# Fitting a minibinder to a muconolactone isomerase domain

The target is a muconolactone isomerase domain-containing protein from Chloroflexota, possibly just one domain of it. Its site combines largely hydrophobic strands with neighboring helices and loops.

Target sequence: MLYLVITTPLPGKPSEAQSDRQELWKWAAPLMDRGIIRDRYMYAKVGRGRMALFDVSSNEELHGYLSQWLEFVPAEMQVIPLMDSQAMMDYLASPTT

Starting binder, 75 residues: SLSPEEREIIIIVLVIQIRLIIEKAGGVEKLSPEERRLIRLIIRQLKKLGFSDEEIKEYMEQFGIPPDPFFEEDH

The two are predicted to dock like this:
């Protein structure tokens, strides 16, 4: 199951210093190696938001990872379920209204 | 009407969907005609929602998608 997670940093002090981001990246590295985090992007349009594409087996698994993320960088999070590759191909094969 | 934040989320989601189609195919050069049609449909939906060609291309480039193959075939 694919989820786009968009984070918006909470307002406040520079607790988002380089060391906090470094610890987040260290935490994320094994998840990227396992294919759980497929991509990470800077959300640069407003503020210092970040995005990550998660590939997980359940909502509970995702919640566990996001809870760990929040311990590194406090943020508001938007979770958007994405259509997987097979569902996208099935959508292509169906008639549209 | 959509807020500026809602509008931005929509284009991000749809551009990510384009990237996922390309990744499954193994690259732009390996897209089937059906996959190309879906990508063009997504771009058309963005235009109907009021996004300009420049806005769409900007987001595609931000996500590592070359836009020209999908805009030059329009005639």
């Amino acid at each position: 199951m694919l989820y786009l997670v968009i984070t918006t940093p909470l307002p406040g002090k520079p607790s988002e210093a380089q060391s906090d981001r470094q610890e987040l990246w260290k935490w994320a590295a094994p998840l990227m190696d396992r294919g759980i985090i497929r991509d990470r992007y800077m959300y640069a349009k407003v503020g210092r938001g970040r995005m990550a594409l998660f590939d997980v087996s359940s909502n509970e698994e995702l919640h566990g990872y996001l809870s760990q993320w929040l311990e590194f960088v406090p943020a508001e999070m938007q979770v958007i379920p994405l259509m997987d590759s097979q569902a996208m191909m099935d959508y292509l094969a169906s008639p549209t209204t | 009407s959509l807020s500026p934040e809602e509008r931005e989320i929509i284009i991000i989601v749809l551009v990510i969907q384009i990237r996922l189609i390309i990744e499954k195919a193994g690259g732009v050069e390996k897209l089937s005609p059906e996959e190309r049609r879906l990508i063009r449909l997504i771009i058309r939906q963005l235009k109907k929602l009021g996004f300009s060609d420049e806005e769409i291309k900007e987001y595609m480039e931000q996500f590592g998608i070359p836009p020209d193959p999908f805009f030059e075939e329009d005639h």

At the start, the binder's first helix sets I9, I12, V13 and L20 against target strand residues I6, M51, I80 and L2, respectively. L38 on its second helix meets target M88 and L92, and F63 on its third meets target Y41 and M51.

Every structure and binding effect here is computed, and none is measured. Each step mutates the working design, meaning the best binder so far.

## 1. Y59W

What does a larger aromatic ring do in helix 3?

Y59W leaves predicted affinity about level and is not kept. The tyrosine has no stable partner, whereas tryptophan rests against target Y43. Binder R19 meanwhile loses its packing with target Y41, which may offset the new contact.

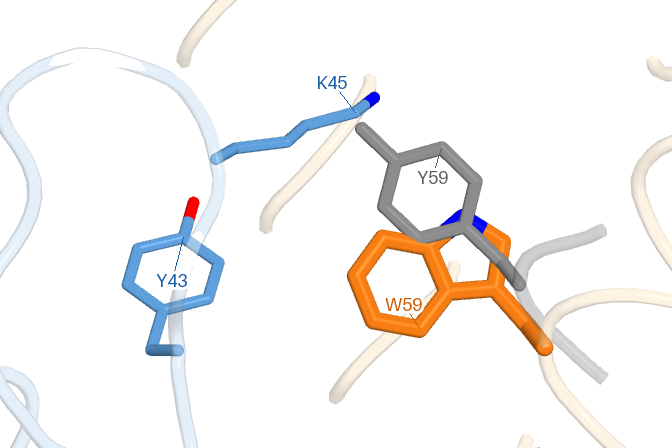
Y59W with target Y43 and K45, showing the old side chain in gray, the new one in orange and target residues in blue. Only one of the repeated predictions is pictured each time, with dashes for its possible hydrogen bonds; the text goes by what most predictions agree on, which may be fewer bonds.

## 2. L20Q/E34P/L38I

How does the binder fare with glutamine in helix 1, plus proline and isoleucine in helix 2?

L20Q/E34P/L38I is expected to hurt and is dropped. Beforehand, L20 lies against target L2, L38 meets target M88 and L92, and E34 has no lasting contact. The variant cannot be placed reliably, so its contacts are unknown. Burying a polar group, straining the helix with proline or reshaping position 38 could each be responsible.

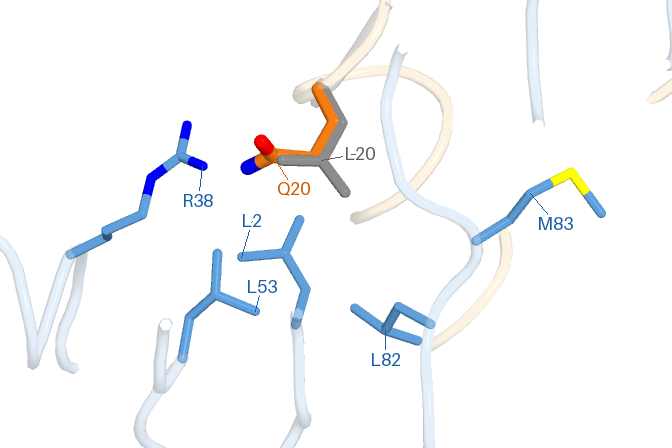
L20Q, with the variant overlaid on the earlier design's pose, beside target L2, R38, L53, L82 and M83.

## 3. E34D

Does shortening an acidic side chain in helix 2 matter?

E34D is predicted to be harmless, but is not adopted. Neither acid engages the target consistently, which probably explains the tolerance. Elsewhere, binder Y59 gains contact with target K45, without evident benefit.

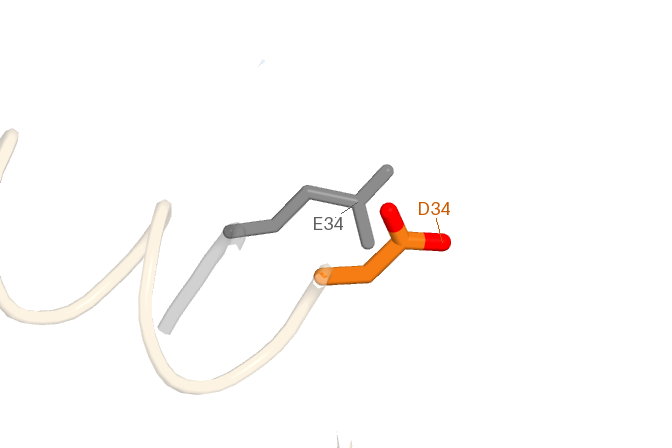
E34D, with no target residue near enough to draw.

## 4. K24V

What happens when a lysine in helix 1 becomes a small hydrophobic residue?

K24V brings no clear predicted change, and the working design stands. Lysine grazes target S85 and Q86, while valine grazes only S85, suggesting a peripheral position.

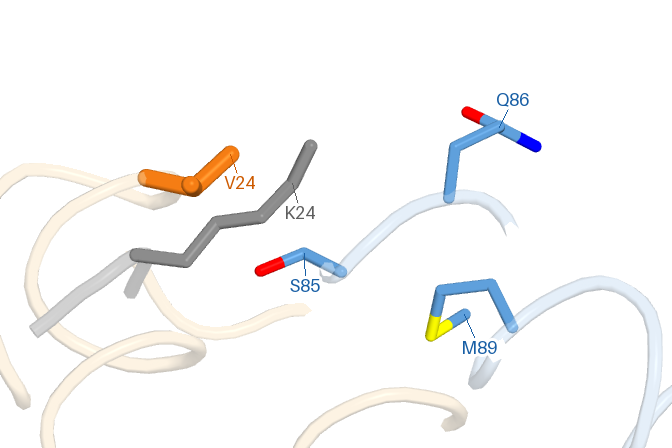
K24V beside target S85, Q86 and M89.

## 5. I9T

What follows from a smaller, more polar residue facing the target's strands?

With I9T, predicted affinity holds roughly steady, so isoleucine stays. Its packing against target I6 gives way to threonine's faint contacts with target I6, Q78 and I80. This spot on helix 1 apparently does not depend on a snug hydrophobic fit.

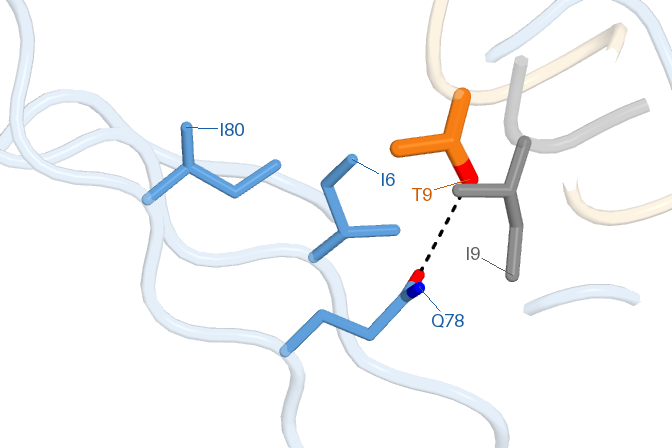
I9T among target I6, Q78 and I80.

## 6. E8T/R19N/K24Q

What if three charged residues in helix 1 become neutral and polar?

E8T/R19N/K24Q is expected to make little difference and is set aside. Position 8 shifts its light contact from target K45 to V46. N19 hydrogen-bonds to target Y41, where arginine had packed, and Q24 turns a glancing contact with target S85 into a hydrogen bond. Such bonds may only repay the cost of displacing water.

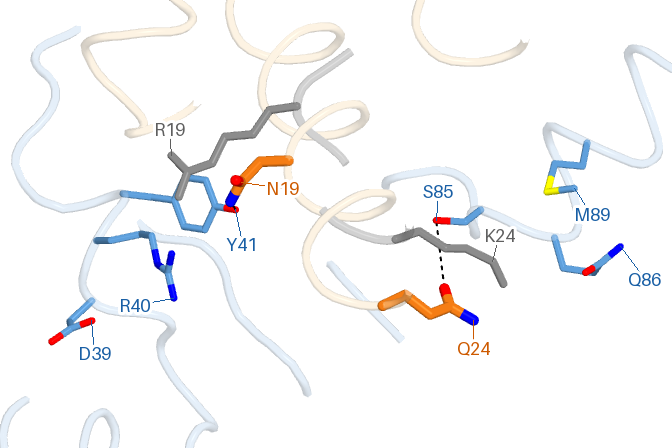
R19N and K24Q with target D39, R40, Y41, S85, Q86 and M89.

## 7. L14W

How does tryptophan compare with leucine at this position in helix 1?

L14W gives a large predicted gain and enters the working design. Leucine has no steady hold on the target, but tryptophan reaches target M83, M88, Y91 and L92. Its broad ring plausibly covers a hydrophobic patch beyond leucine's reach.

Nearby, binder Q17 gains packing with target L82 and a hydrogen bond to the backbone of target M83, while binder L20 picks up target L53.

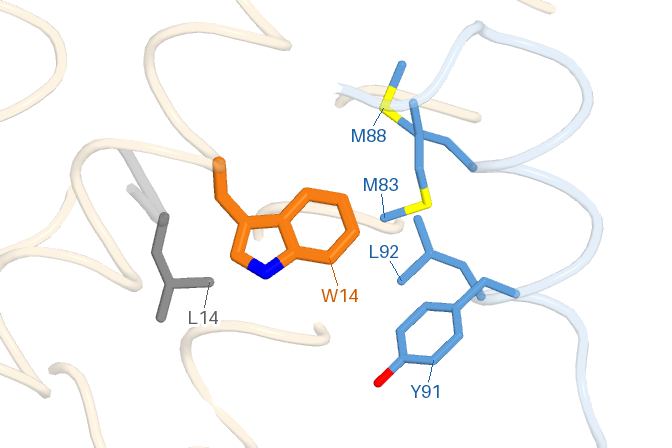
L14W with target M83, M88, Y91 and L92.

## 8. Q45F

What comes of exchanging a glutamine in helix 2 for phenylalanine?

Predicted affinity rises with Q45F, which is carried forward alongside L14W. Glutamine leans on target L92 alone, whereas phenylalanine also meets target Y91 and T97. A nonpolar ring probably suits this surface better than an amide, extending the cluster around binder W14.

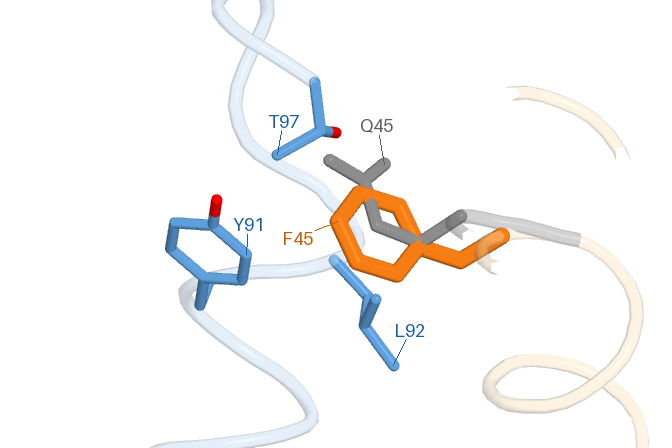
Q45F with target Y91, L92 and T97.

## 9. E8K

Does reversing a charge early in helix 1 change anything?

E8K is predicted to be neutral and is not retained. Glutamate only brushes target V46, and lysine finds no regular partner, so there seems to be little to lose.

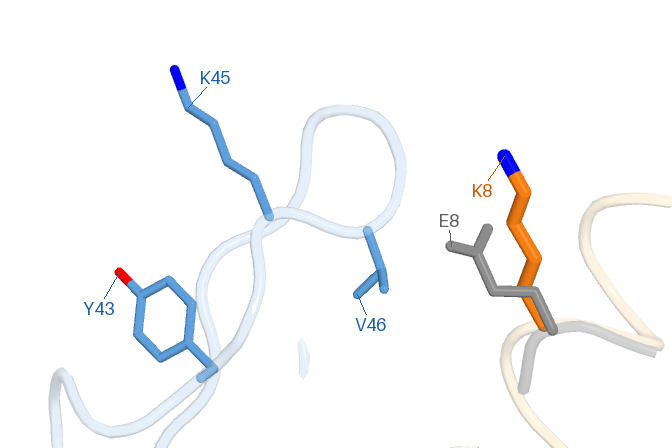
E8K near target Y43, K45 and V46.

## 10. Y59H

How does histidine do in place of the tyrosine in helix 3?

Y59H yields neither a predicted gain nor a loss, and tyrosine remains. Histidine skims target K45, where tyrosine has no persistent contact. Together with step 1, this suggests that ring size matters little here.

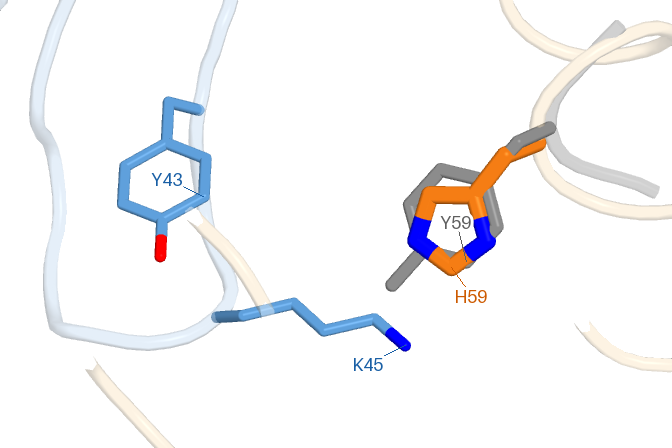
Y59H near target Y43 and K45.

## 11. E8L

What if binder position 8 turns hydrophobic?

E8L is expected neither to help nor to hurt, and is left out. Leucine settles against target K45, replacing glutamate's slight touch on target V46. The new contact may be too exposed to add much.

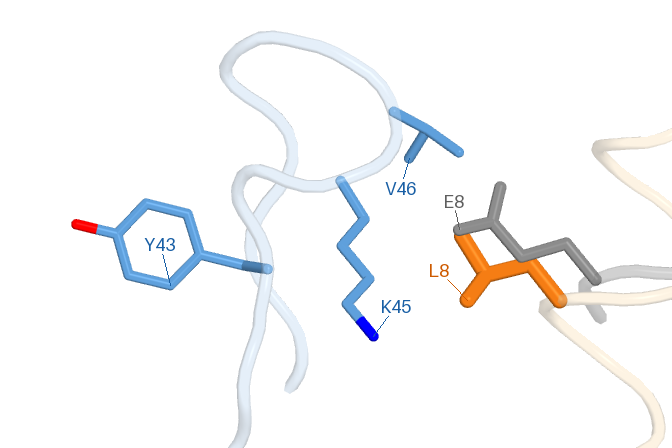
E8L near target Y43, K45 and V46.

## 12. V13T/I21V/G64E

What results from two modest mutations in helix 1 and a new acid in a loop?

V13T/I21V/G64E is predicted to be helpful, and all three mutations join the working design. V13's packing on target I80 loosens to T13's light contacts with target L4, I80 and L82. Likewise, I21 presses on target M88, whereas V21 only grazes target S85 and M88. E64 forms a salt bridge with target R40, where glycine had no stable contact.

Elsewhere, binder E8 gains a hydrogen bond to the backbone of target G47, binder I12 reaches target V46, and binder F45 loses target T97. The salt bridge is a plausible cause of the gain, as is a resettling of helix 1, but no mutation is tested alone.

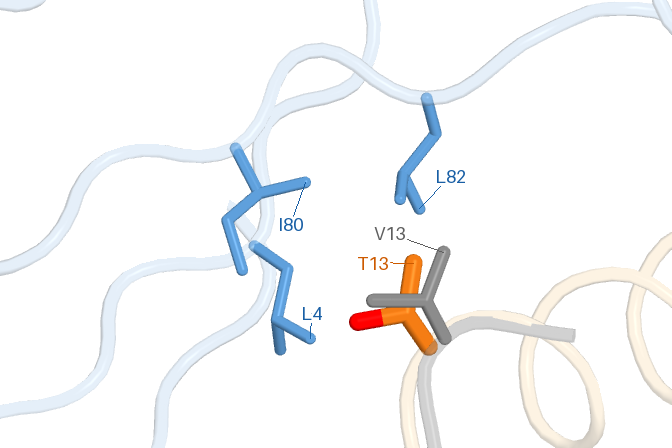
V13T with target L4, I80 and L82.

## 13. R19A

What does trimming an arginine in helix 1 to alanine do?

R19A barely moves predicted affinity, so arginine stays. Alanine still contacts target Y41 and removes a positive charge close to target R40. That repulsion may be weak, or its relief may be balanced by the loss of side-chain surface.

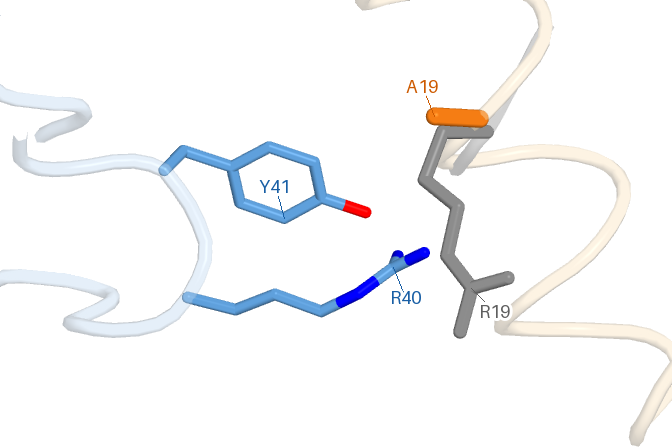
R19A beside target R40 and Y41.

## 14. E34K/K48R/H75N

How do two mutations in helix 2 and one at the binder's tail play out?

E34K/K48R/H75N is predicted to be harmless, and the working design is unchanged. E34 lightly touches target M89, and K34 brushes both Q86 and M89 on the target. Binder positions 48 and 75 have no steady contact before or after, so all three seem marginal to the interface.

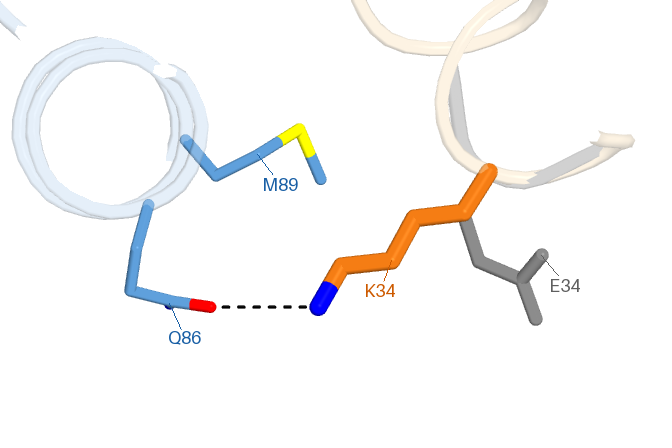
E34K near target Q86 and M89.

## 15. L20M

What happens when flexible methionine replaces a leucine in helix 1?

Predicted affinity is much the same with L20M, which is not kept. Both residues contact target L2, but methionine trades target L53 for Y41, and binder F45 regains target T97. One hydrophobic arrangement appears to substitute for another.

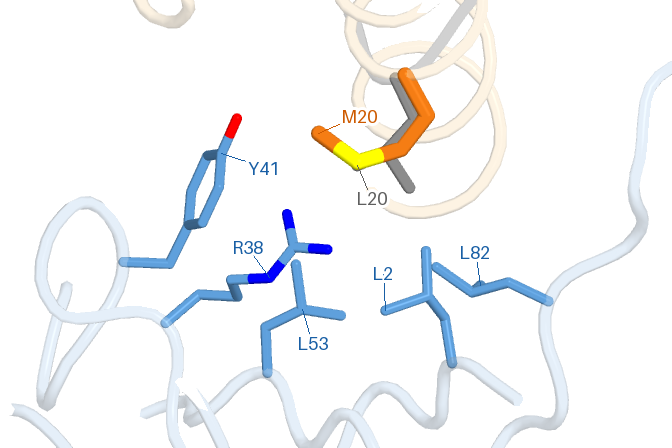
L20M among target L2, R38, Y41, L53 and L82.

## 16. L38F

How does an aromatic ring fare at position 38 of helix 2?

L38F causes a large predicted loss and is rejected. Leucine sits against target S85, M88 and M89, while phenylalanine meets target M88, M89 and L92. In helix 1, I9 loses its packing with target I6, and Q17 with target L82. The bulkier ring may wedge the binder out of its seat, despite making contacts of its own.

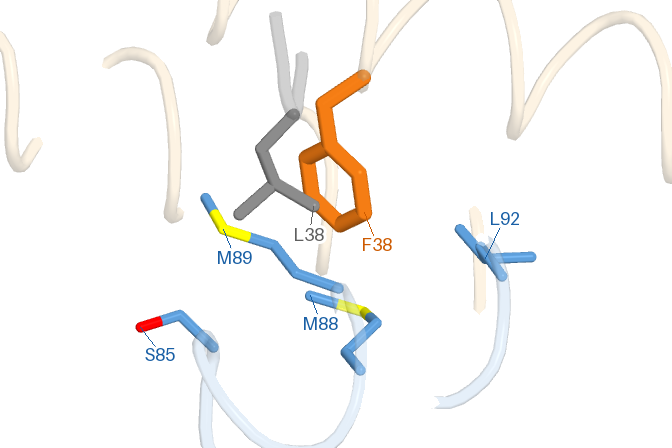
L38F with target S85, M88, M89 and L92.

## The resulting design

The best design overall comes from step 12 and carries V13T/L14W/I21V/Q45F/G64E. It shows a large predicted gain over the start, and its interface is modelled with confidence.

Final sequence: SLSPEEREIIIITWVIQIRLVIEKAGGVEKLSPEERRLIRLIIRFLKKLGFSDEEIKEYMEQFEIPPDPFFEEDH

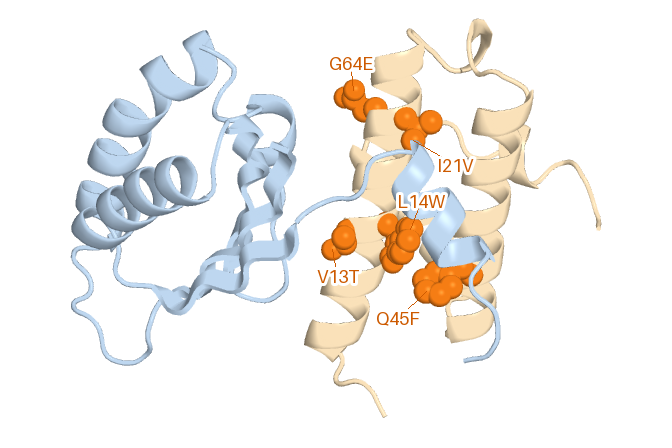
The whole final complex, with the target pale blue, the binder pale orange and side chains that differ from the start as orange spheres.

## What this target wants from a binder

The predictions most clearly favor aromatic cover for the target patch of M83, M88, Y91 and L92, supplied by tryptophan at binder position 14 and phenylalanine at 45. Beside them, leucine suits position 38, and binder Q17 hydrogen-bonds to the target backbone.

Hydrophobic binder residues I9, I12, I16, L20 and F63 cover the target's strands, with threonine tolerated at 9 and methionine at 20. Acidic binder residues E23 and E64 pair with target R40, though their separate contributions are untested.

The substitutions tried at binder positions 8, 19, 24 and 59 offer no predicted advantage. The predictions argue against phenylalanine's bulk at 38 and, with the cause unresolved, against combining glutamine at 20, proline at 34 and isoleucine at 38.